Designing a Minibinder Against Muscle-Specific Protein 20-Like Isoform 2

The binder covers a mostly helical surface of muscle-specific protein 20-like isoform 2 from Parasitengona, where exposed tyrosine, methionine and leucine side chains lie among polar and charged neighbours. All structures and outcomes here are computed, with effects on binding estimated from modelled complexes rather than measured.

The target sequence is: MAEATENTTKGGTNRAVASGLSKEVQRKIIAKRNKYVENEVLKWVFDVIGEKMPDANIEDVLHDGTKLCKFINELVPGYVTKINTSAEHYKSMENINTFLEACRKYGVHENDLFQTVDLYEKRDIGTVINCLVALARAVSRDSKFKGPQLTVDLSL

The starting binder, 67 residues long, is: MTKEEKKFMKFVKKQKQMILRSKKKSDESVDMLKRPMKYFFKKHGKKLKKKLEKEFKKFLKEYKKKQ

Computed backbone of the complex, before any changes:
Amino acid sequence: MAEATENTTKGGTNRAVASGLSKEVQRKIIAKRNKYVENEVLKWVFDVIGEKMPDANIEDVLHDGTKLCKFINELVPGYVTKINTSAEHYKSMENINTFLEACRKYGVHENDLFQTVDLYEKRDIGTVINCLVALARAVSRDSKFKGPQLTVDLSL
Amino acid sequence: MTKEEKKFMKFVKKQKQMILRSKKKSDESVDMLKRPMKYFFKKHGKKLKKKLEKEFKKFLKEYKKKQ
């Protein structure tokens, strides 16, 4: 009886079974904020867009949707033709809407999307993180994308 | 309509579509739309106010029906 010795993959991507992340682990991410996961997700976003990660909470950094739109343009070049930089409320919400539609088209299931209010009103940052983790799984399966991968160890 | 008014009408239409598409009911998402409308009227004038309020009442009826 030869056991497959499986060393924990360091960095890079979760194994193929990552698409089947533990139901219990997923529930913990949604139910409460996990600063470790949030920091790793924010690092990933900034690695992809090629900018220095600020020392600030993820909800404040992502609030106006501009970084998320830049992120989408790295995944699907040219997808976002206009990123709103005005402080006007609806223009920030429009950026977030554009990101969510891009996630849907890229293959993130409706159940994993957040609602605009979750980010813009900072009502449910856990659901925002869940969406970004779901996006990371879709990105890990995209052979055309050559940029950084999310390297979160969710066994912790 | 001005260029900015057309853009705002497009935003409102899209936001309503996204709220109605969501499987999660969220009265907060519906309430969130009130603030950008109020701000838009203050900054850009009230020409569209009656039209948008009429459309918002229609939207609320559709939203509650999906309850």
């Amino acid at each position: 009886m030869a056991e497959a010795t499986e060393n924990t993959t360091k960095g890079g991507t979760n194994r193929a079974v990552a698409s089947g992340l533990s139901k219990e682990v997923q529930r913990k991410i949604i139910a409460k904020r996990n600063k470790y996961v949030e920091n790793e997700v924010l690092k990933w976003v900034f690695d992809v867009i090629g900018e220095k990660m600020p020392d600030a909470n993820i909800e404040d950094v992502l609030h106006d949707g501009t970084k998320l739109c830049k992120f989408i343009n790295e995944l699907v070049p040219g997808y976002v033709t206009k990123i709103n930089t005005s402080a006007e409320h609806y223009k920030s919400m429009e950026n977030i809407n554009t990101f969510l539609e891009a996630c849907r088209k890229y293959g993130v299931h409706e159940n994993d999307l957040f609602q605009t209010v979750d980010l813009y009103e900072k009502r449910d940052i856990g659901t925002v993180i869940n969406c970004l983790v779901a996006l990371a799984r879709a990105v890990s399966r995209d052979s055309k994308f050559k940029g950084p991968q999310l390297t979160v160890d969710l066994s912790l | 309509m001005t260029k900015e008014e057309k853009k705002f009408m497009k935003f409102v239409k899209k936001q309503k579509q996204m709220i109605l598409r969501s499987k999660k009911k969220s009265d907060e998402s519906v309430d969130m739309l009130k603030r950008p409308m109020k701000y838009f009227f203050k900054k850009h004038g009230k020409k569209l106010k009656k039209k948008l309020e009429k459309e918002f009442k229609k939207f609320l009826k559709e939203y509650k029906k999906k309850q």

The binder's first two helices surround the target's Tyr90 and Met93, while the loop between them hydrogen bonds to target Gln115. Each variant is made from the working design, meaning the best so far, and compared with it. Swaps are kept only when they improve on it.

What happens with Phe8→Tyr in the binder's first helix and Ser26→Ala in the loop? Predicted affinity decreases sharply. The new tyrosine still lies against target Tyr90, and the alanine rests on target Gln115, which serine only grazed. Elsewhere, binder Met32 loses target Thr116, and binder Glu28 nears the similarly charged target Asp118. These changes may contribute, but this pair alone cannot separate the swaps.

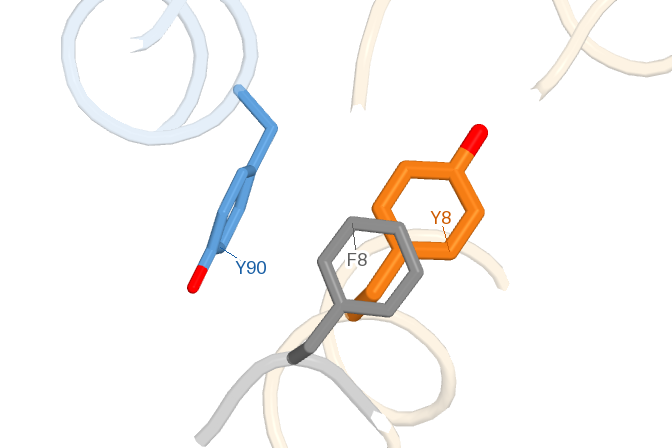
Phe8→Tyr beside target Tyr90, with the old side chain gray, the new one orange and target residues blue. In every panel, a dashed line is a polar contact in that particular model; the text counts only contacts that most of the models share.

How does Lys24→Arg fare in the same loop? It is predicted to be neutral and is not kept. Arginine retains the positive charge and the backbone hydrogen bond to target Gln115. It adds a bond to the backbone of target Leu113, with no evident benefit.

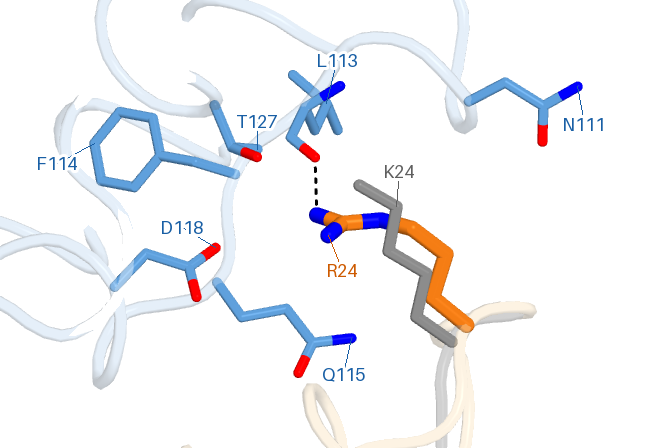
Lys24→Arg with nearby target residues, including Asn111, Leu113 and Gln115.

What about reversing a charge in the first helix with Arg21→Glu? This variant underperforms badly in silico. Arginine forms a salt bridge with target Glu101 and lies against target Arg104, whereas glutamate holds no steady contact. The binder shifts and loses contacts with target Met93, Leu100 and Gln115, suggesting that the arginine helps position it.

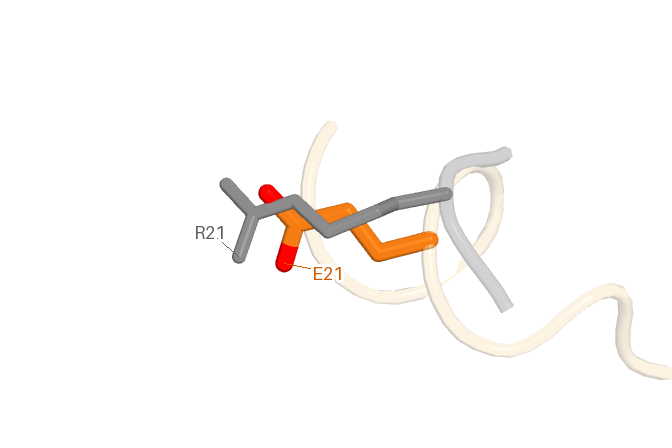
Arg21→Glu, with the old binder laid onto the new pose.

Suppose the first helix takes Met18→Phe and Arg21→Pro together: what follows? Predicted affinity is far lower. Methionine originally rests against target Asn97 and Leu100, and arginine pairs with target Glu101, but the variant cannot be placed reliably. Proline cannot form that salt bridge and may distort the helix, though the bulkier phenylalanine could also be responsible.

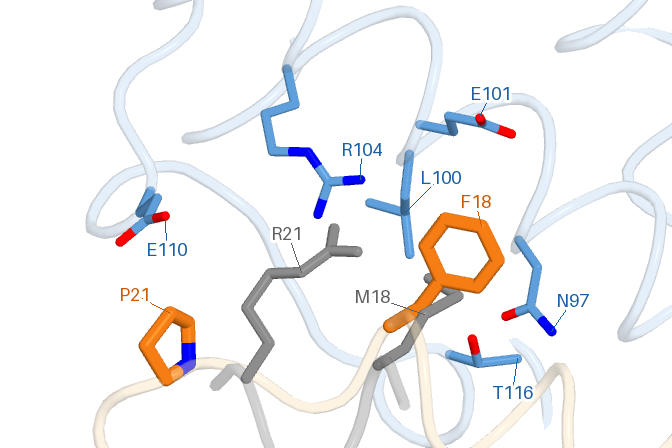
Met18→Phe and Arg21→Pro near target Asn97, Leu100, Glu101 and Arg104.

Where do Lys14→Ala in the first helix and Glu28→Phe in the second lead? The pair is inferior by the score. Alanine gives up lysine's salt bridge to target Glu101, while phenylalanine touches target Arg123 as glutamate did, but without a complementary charge. Lost electrostatic attraction at either site may outweigh the packing gained elsewhere.

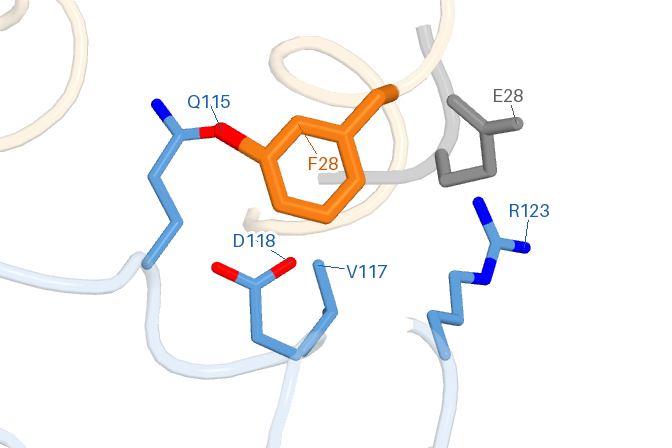
Glu28→Phe among target Gln115, Val117, Asp118 and Arg123.

What comes of Phe11→Leu in the first helix with Tyr39→Trp in the second? The combination is predicted to be strongly deleterious. In the working design, Phe11 spans target Tyr90, Met93 and Glu94, and Tyr39 meets target Glu88 and His89. The variant's placement is uncertain, so its contacts cannot tell us which swap matters.

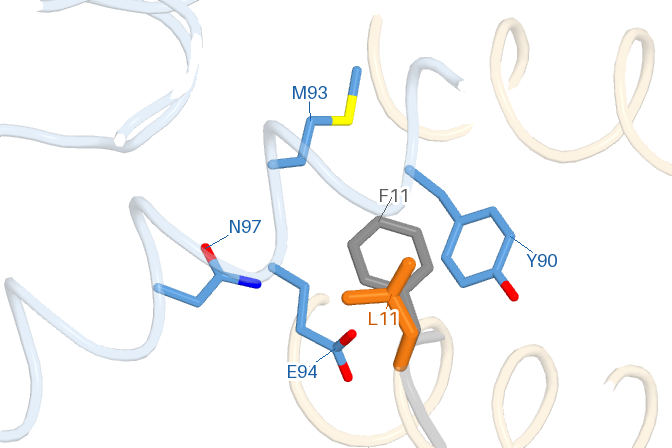
Phe11→Leu laid onto the earlier pose, near target Tyr90, Met93, Glu94 and Asn97.

How does the first helix respond to Phe8→Met? Predicted affinity decreases steeply. The original ring sits against target Tyr90, while methionine yields no dependable bound arrangement. Both side chains are hydrophobic, so the flat, rigid shape probably matters.

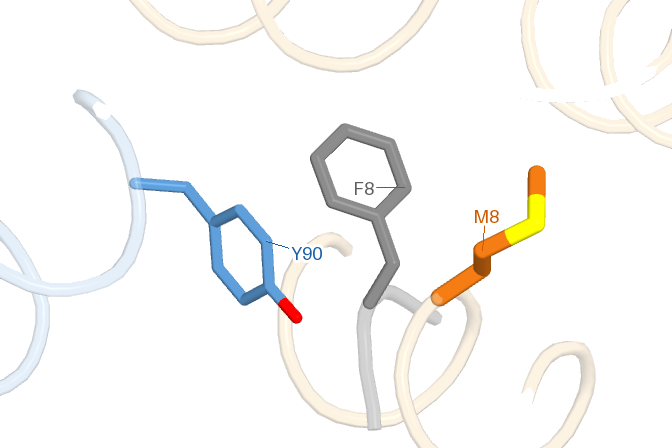
Phe8→Met laid onto the earlier pose, beside target Tyr90.

And Phe11→Leu by itself? It is far inferior by the score. The model no longer settles on a binding position, so this swap suffices for a large loss even with binder Tyr39 intact. Leucine probably cannot cover target Tyr90, Met93 and Glu94 as the broader ring does.

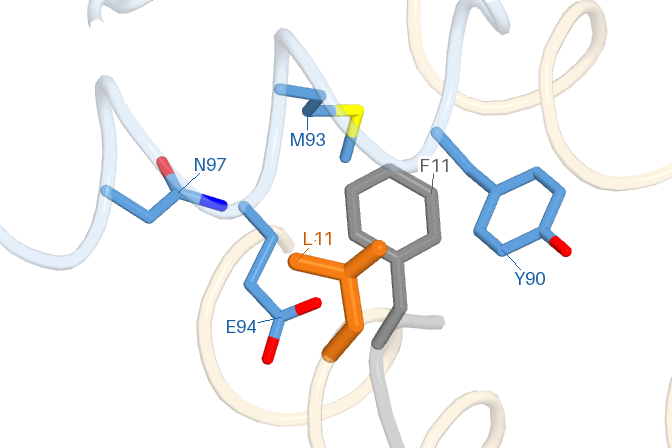
Phe11→Leu facing target Tyr90, Met93, Glu94 and Asn97.

What does Phe8→Tyr do alone? It underperforms by a wide margin in silico. Phenylalanine's contact with target Tyr90 gives way to an uncertain interface, even with binder Ser26 unchanged. An aromatic ring is apparently not enough, perhaps because the added hydroxyl is crowded or costly to bury.

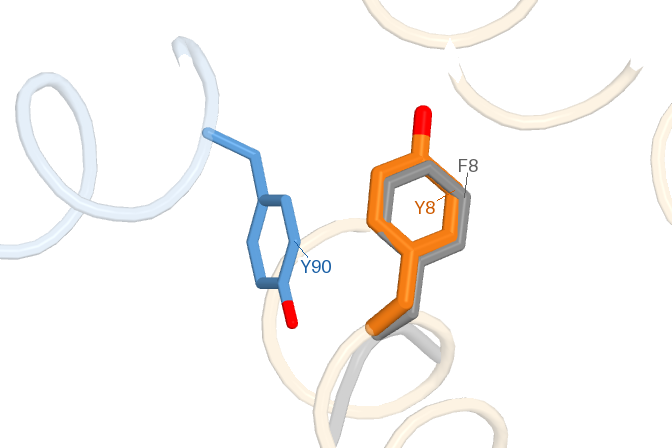
Phe8→Tyr next to target Tyr90.

What should we expect from Glu5→Asp in the first helix and Phe40→Tyr in the second? Predicted affinity increases, and both swaps enter the working design. Neither acid at position 5 steadily contacts the target, and either ring at position 40 meets target Tyr90. Elsewhere, binder Asp31 gains contact with target Arg123, while binder Glu28 approaches target Asp118. These contacts do not clearly explain the gain, and neither swap can take sole credit.

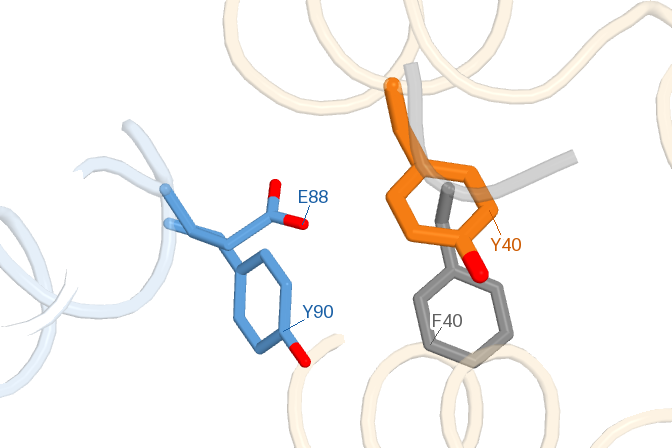
Phe40→Tyr beside target Glu88 and Tyr90.

What if the first helix now receives Phe11→Arg? Predicted affinity is much lower. Arginine could in principle pair with target Glu94, but no trustworthy complex emerges. As with leucine, the likely cost is losing a ring over target Tyr90 and Met93, here with a charge to accommodate too.

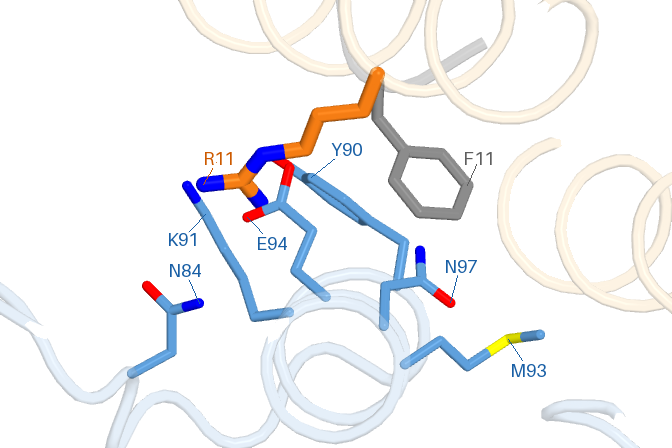
Phe11→Arg laid onto the earlier pose, near target Tyr90, Lys91, Met93 and Glu94.

How does Glu4→Leu play out near the start of that helix? The swap is predicted to be highly deleterious. Glutamate touches target Tyr90 and hydrogen bonds to it, while leucine only brushes it. Losing that bond seems to cost more than is saved by removing a negative charge near target Glu88.

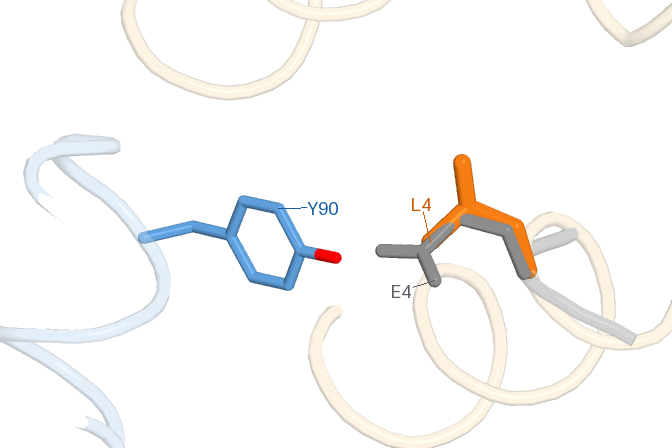
Glu4→Leu near target Tyr90, with the old binder laid onto the new pose.

What is the effect of Phe8→Val, one turn along? Predicted affinity decreases greatly. The binder has no reliable placement, and the short, branched valine may fail to reach target Tyr90. Taken with methionine and tyrosine, this suggests a site closely fitted to phenylalanine.

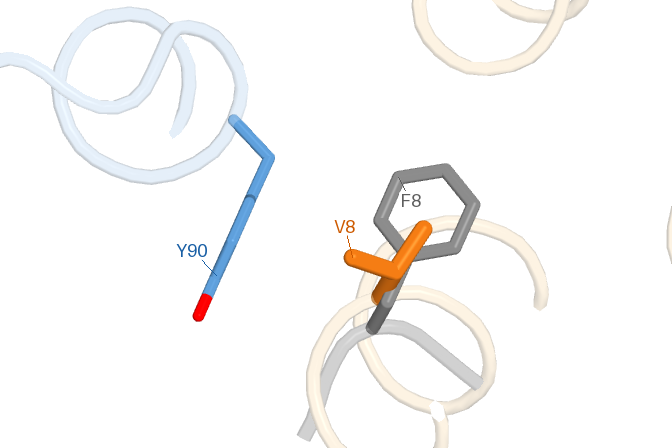
Phe8→Val alongside target Tyr90.

How about Tyr39→Arg in the second helix with Lys46→Ser in the following loop? By the score, this variant is markedly inferior. Arginine keeps contact with target His89 and replaces tyrosine's packing and hydrogen bond at target Glu121 with a salt bridge, while binder His44 loses packing against target Glu88. Position 46 has no steady target contact either way. The new bridge may not repay the lost packing, although an effect of serine on the fold remains possible.

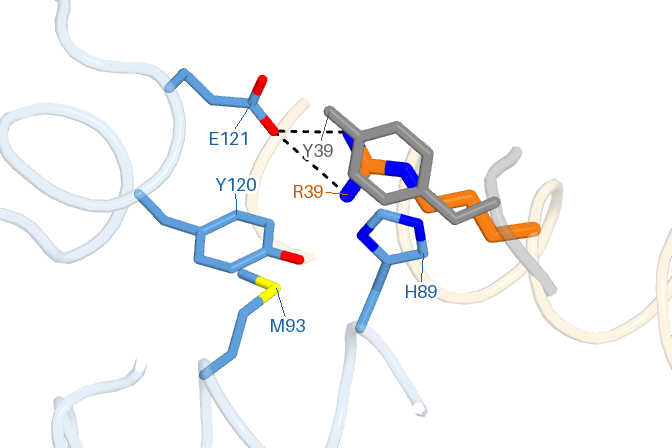
Tyr39→Arg among target His89, Met93, Tyr120 and Glu121.

What does Pro36→Thr do within the second helix? It outperforms the working design in silico and is carried forward. Both residues lie against target Met93, but binder Lys14 now bridges to target Glu101 and binder Ser26 hydrogen bonds to target Gln115, while binder Asp31 loses its bridge to target Arg123. Threonine supplies the backbone amide hydrogen that proline lacks, which may let the helix settle more favorably.

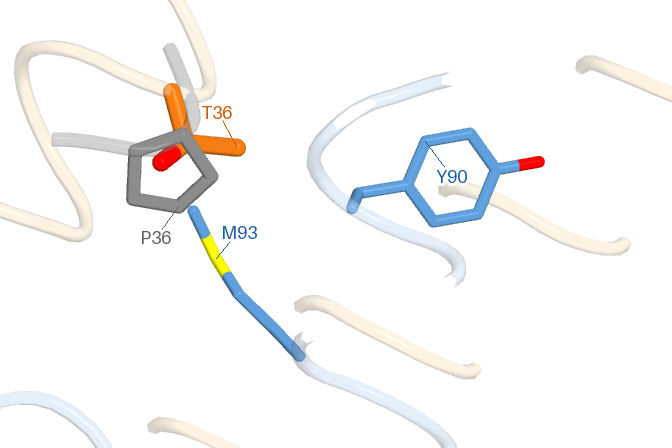
Pro36→Thr near target Tyr90 and Met93.

What results from Gln17→Glu in the first helix and Lys51→Glu in the third? Predicted affinity is essentially unchanged, so the working design stays. Neither position steadily touches the target before or after, which may explain the tolerance. Binder Ser26 loses its hydrogen bond to target Gln115 at little apparent cost.

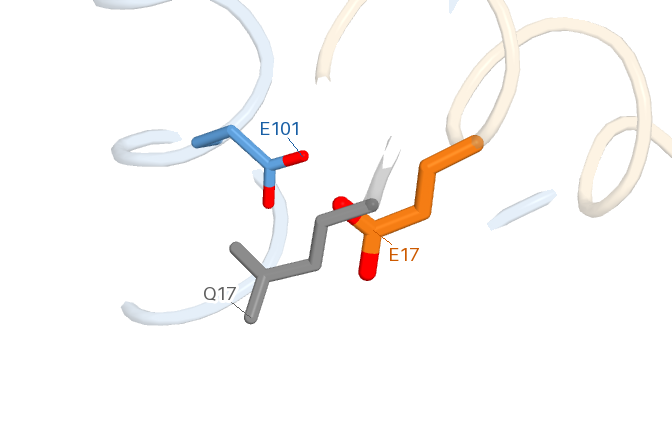
Gln17→Glu with target Glu101.

The best design overall carries Glu5→Asp, Pro36→Thr and Phe40→Tyr. Its predicted affinity is far higher than that of the starting binder, and its interface is modelled with confidence.

Its sequence is: MTKEDKKFMKFVKKQKQMILRSKKKSDESVDMLKRTMKYYFKKHGKKLKKKLEKEFKKFLKEYKKKQ

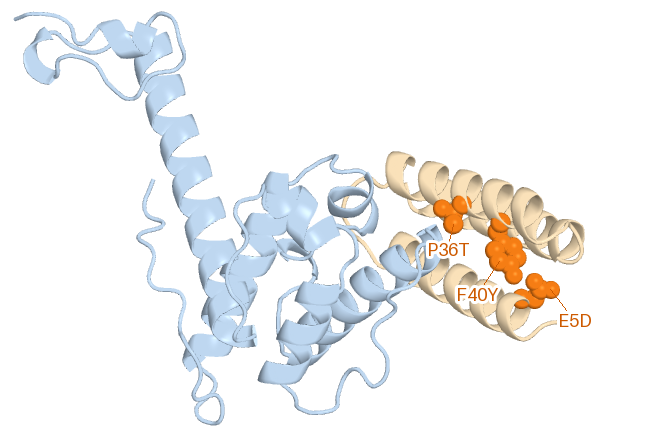
The whole final complex, with the target pale blue, the binder pale orange and side chains that differ from the start as orange spheres.

So what does this target want from a binder? The predictions favor phenylalanine at binder positions 8 and 11, covering the patch around target Tyr90 and Met93, with a hydrogen-bonding glutamate at position 4. They favor arginine at 21, and more tentatively lysine at 14, opposite target Glu101, and the best model keeps polar loop contacts with target Gln115. In the second helix they prefer threonine to proline at 36 and support tyrosines at 39 and 40, though those two rest on paired swaps. The changes they advise against are replacing either first-helix phenylalanine that meets target Tyr90, even with a close relative, trading the polar group at position 4 for leucine, and reversing the charge at 21.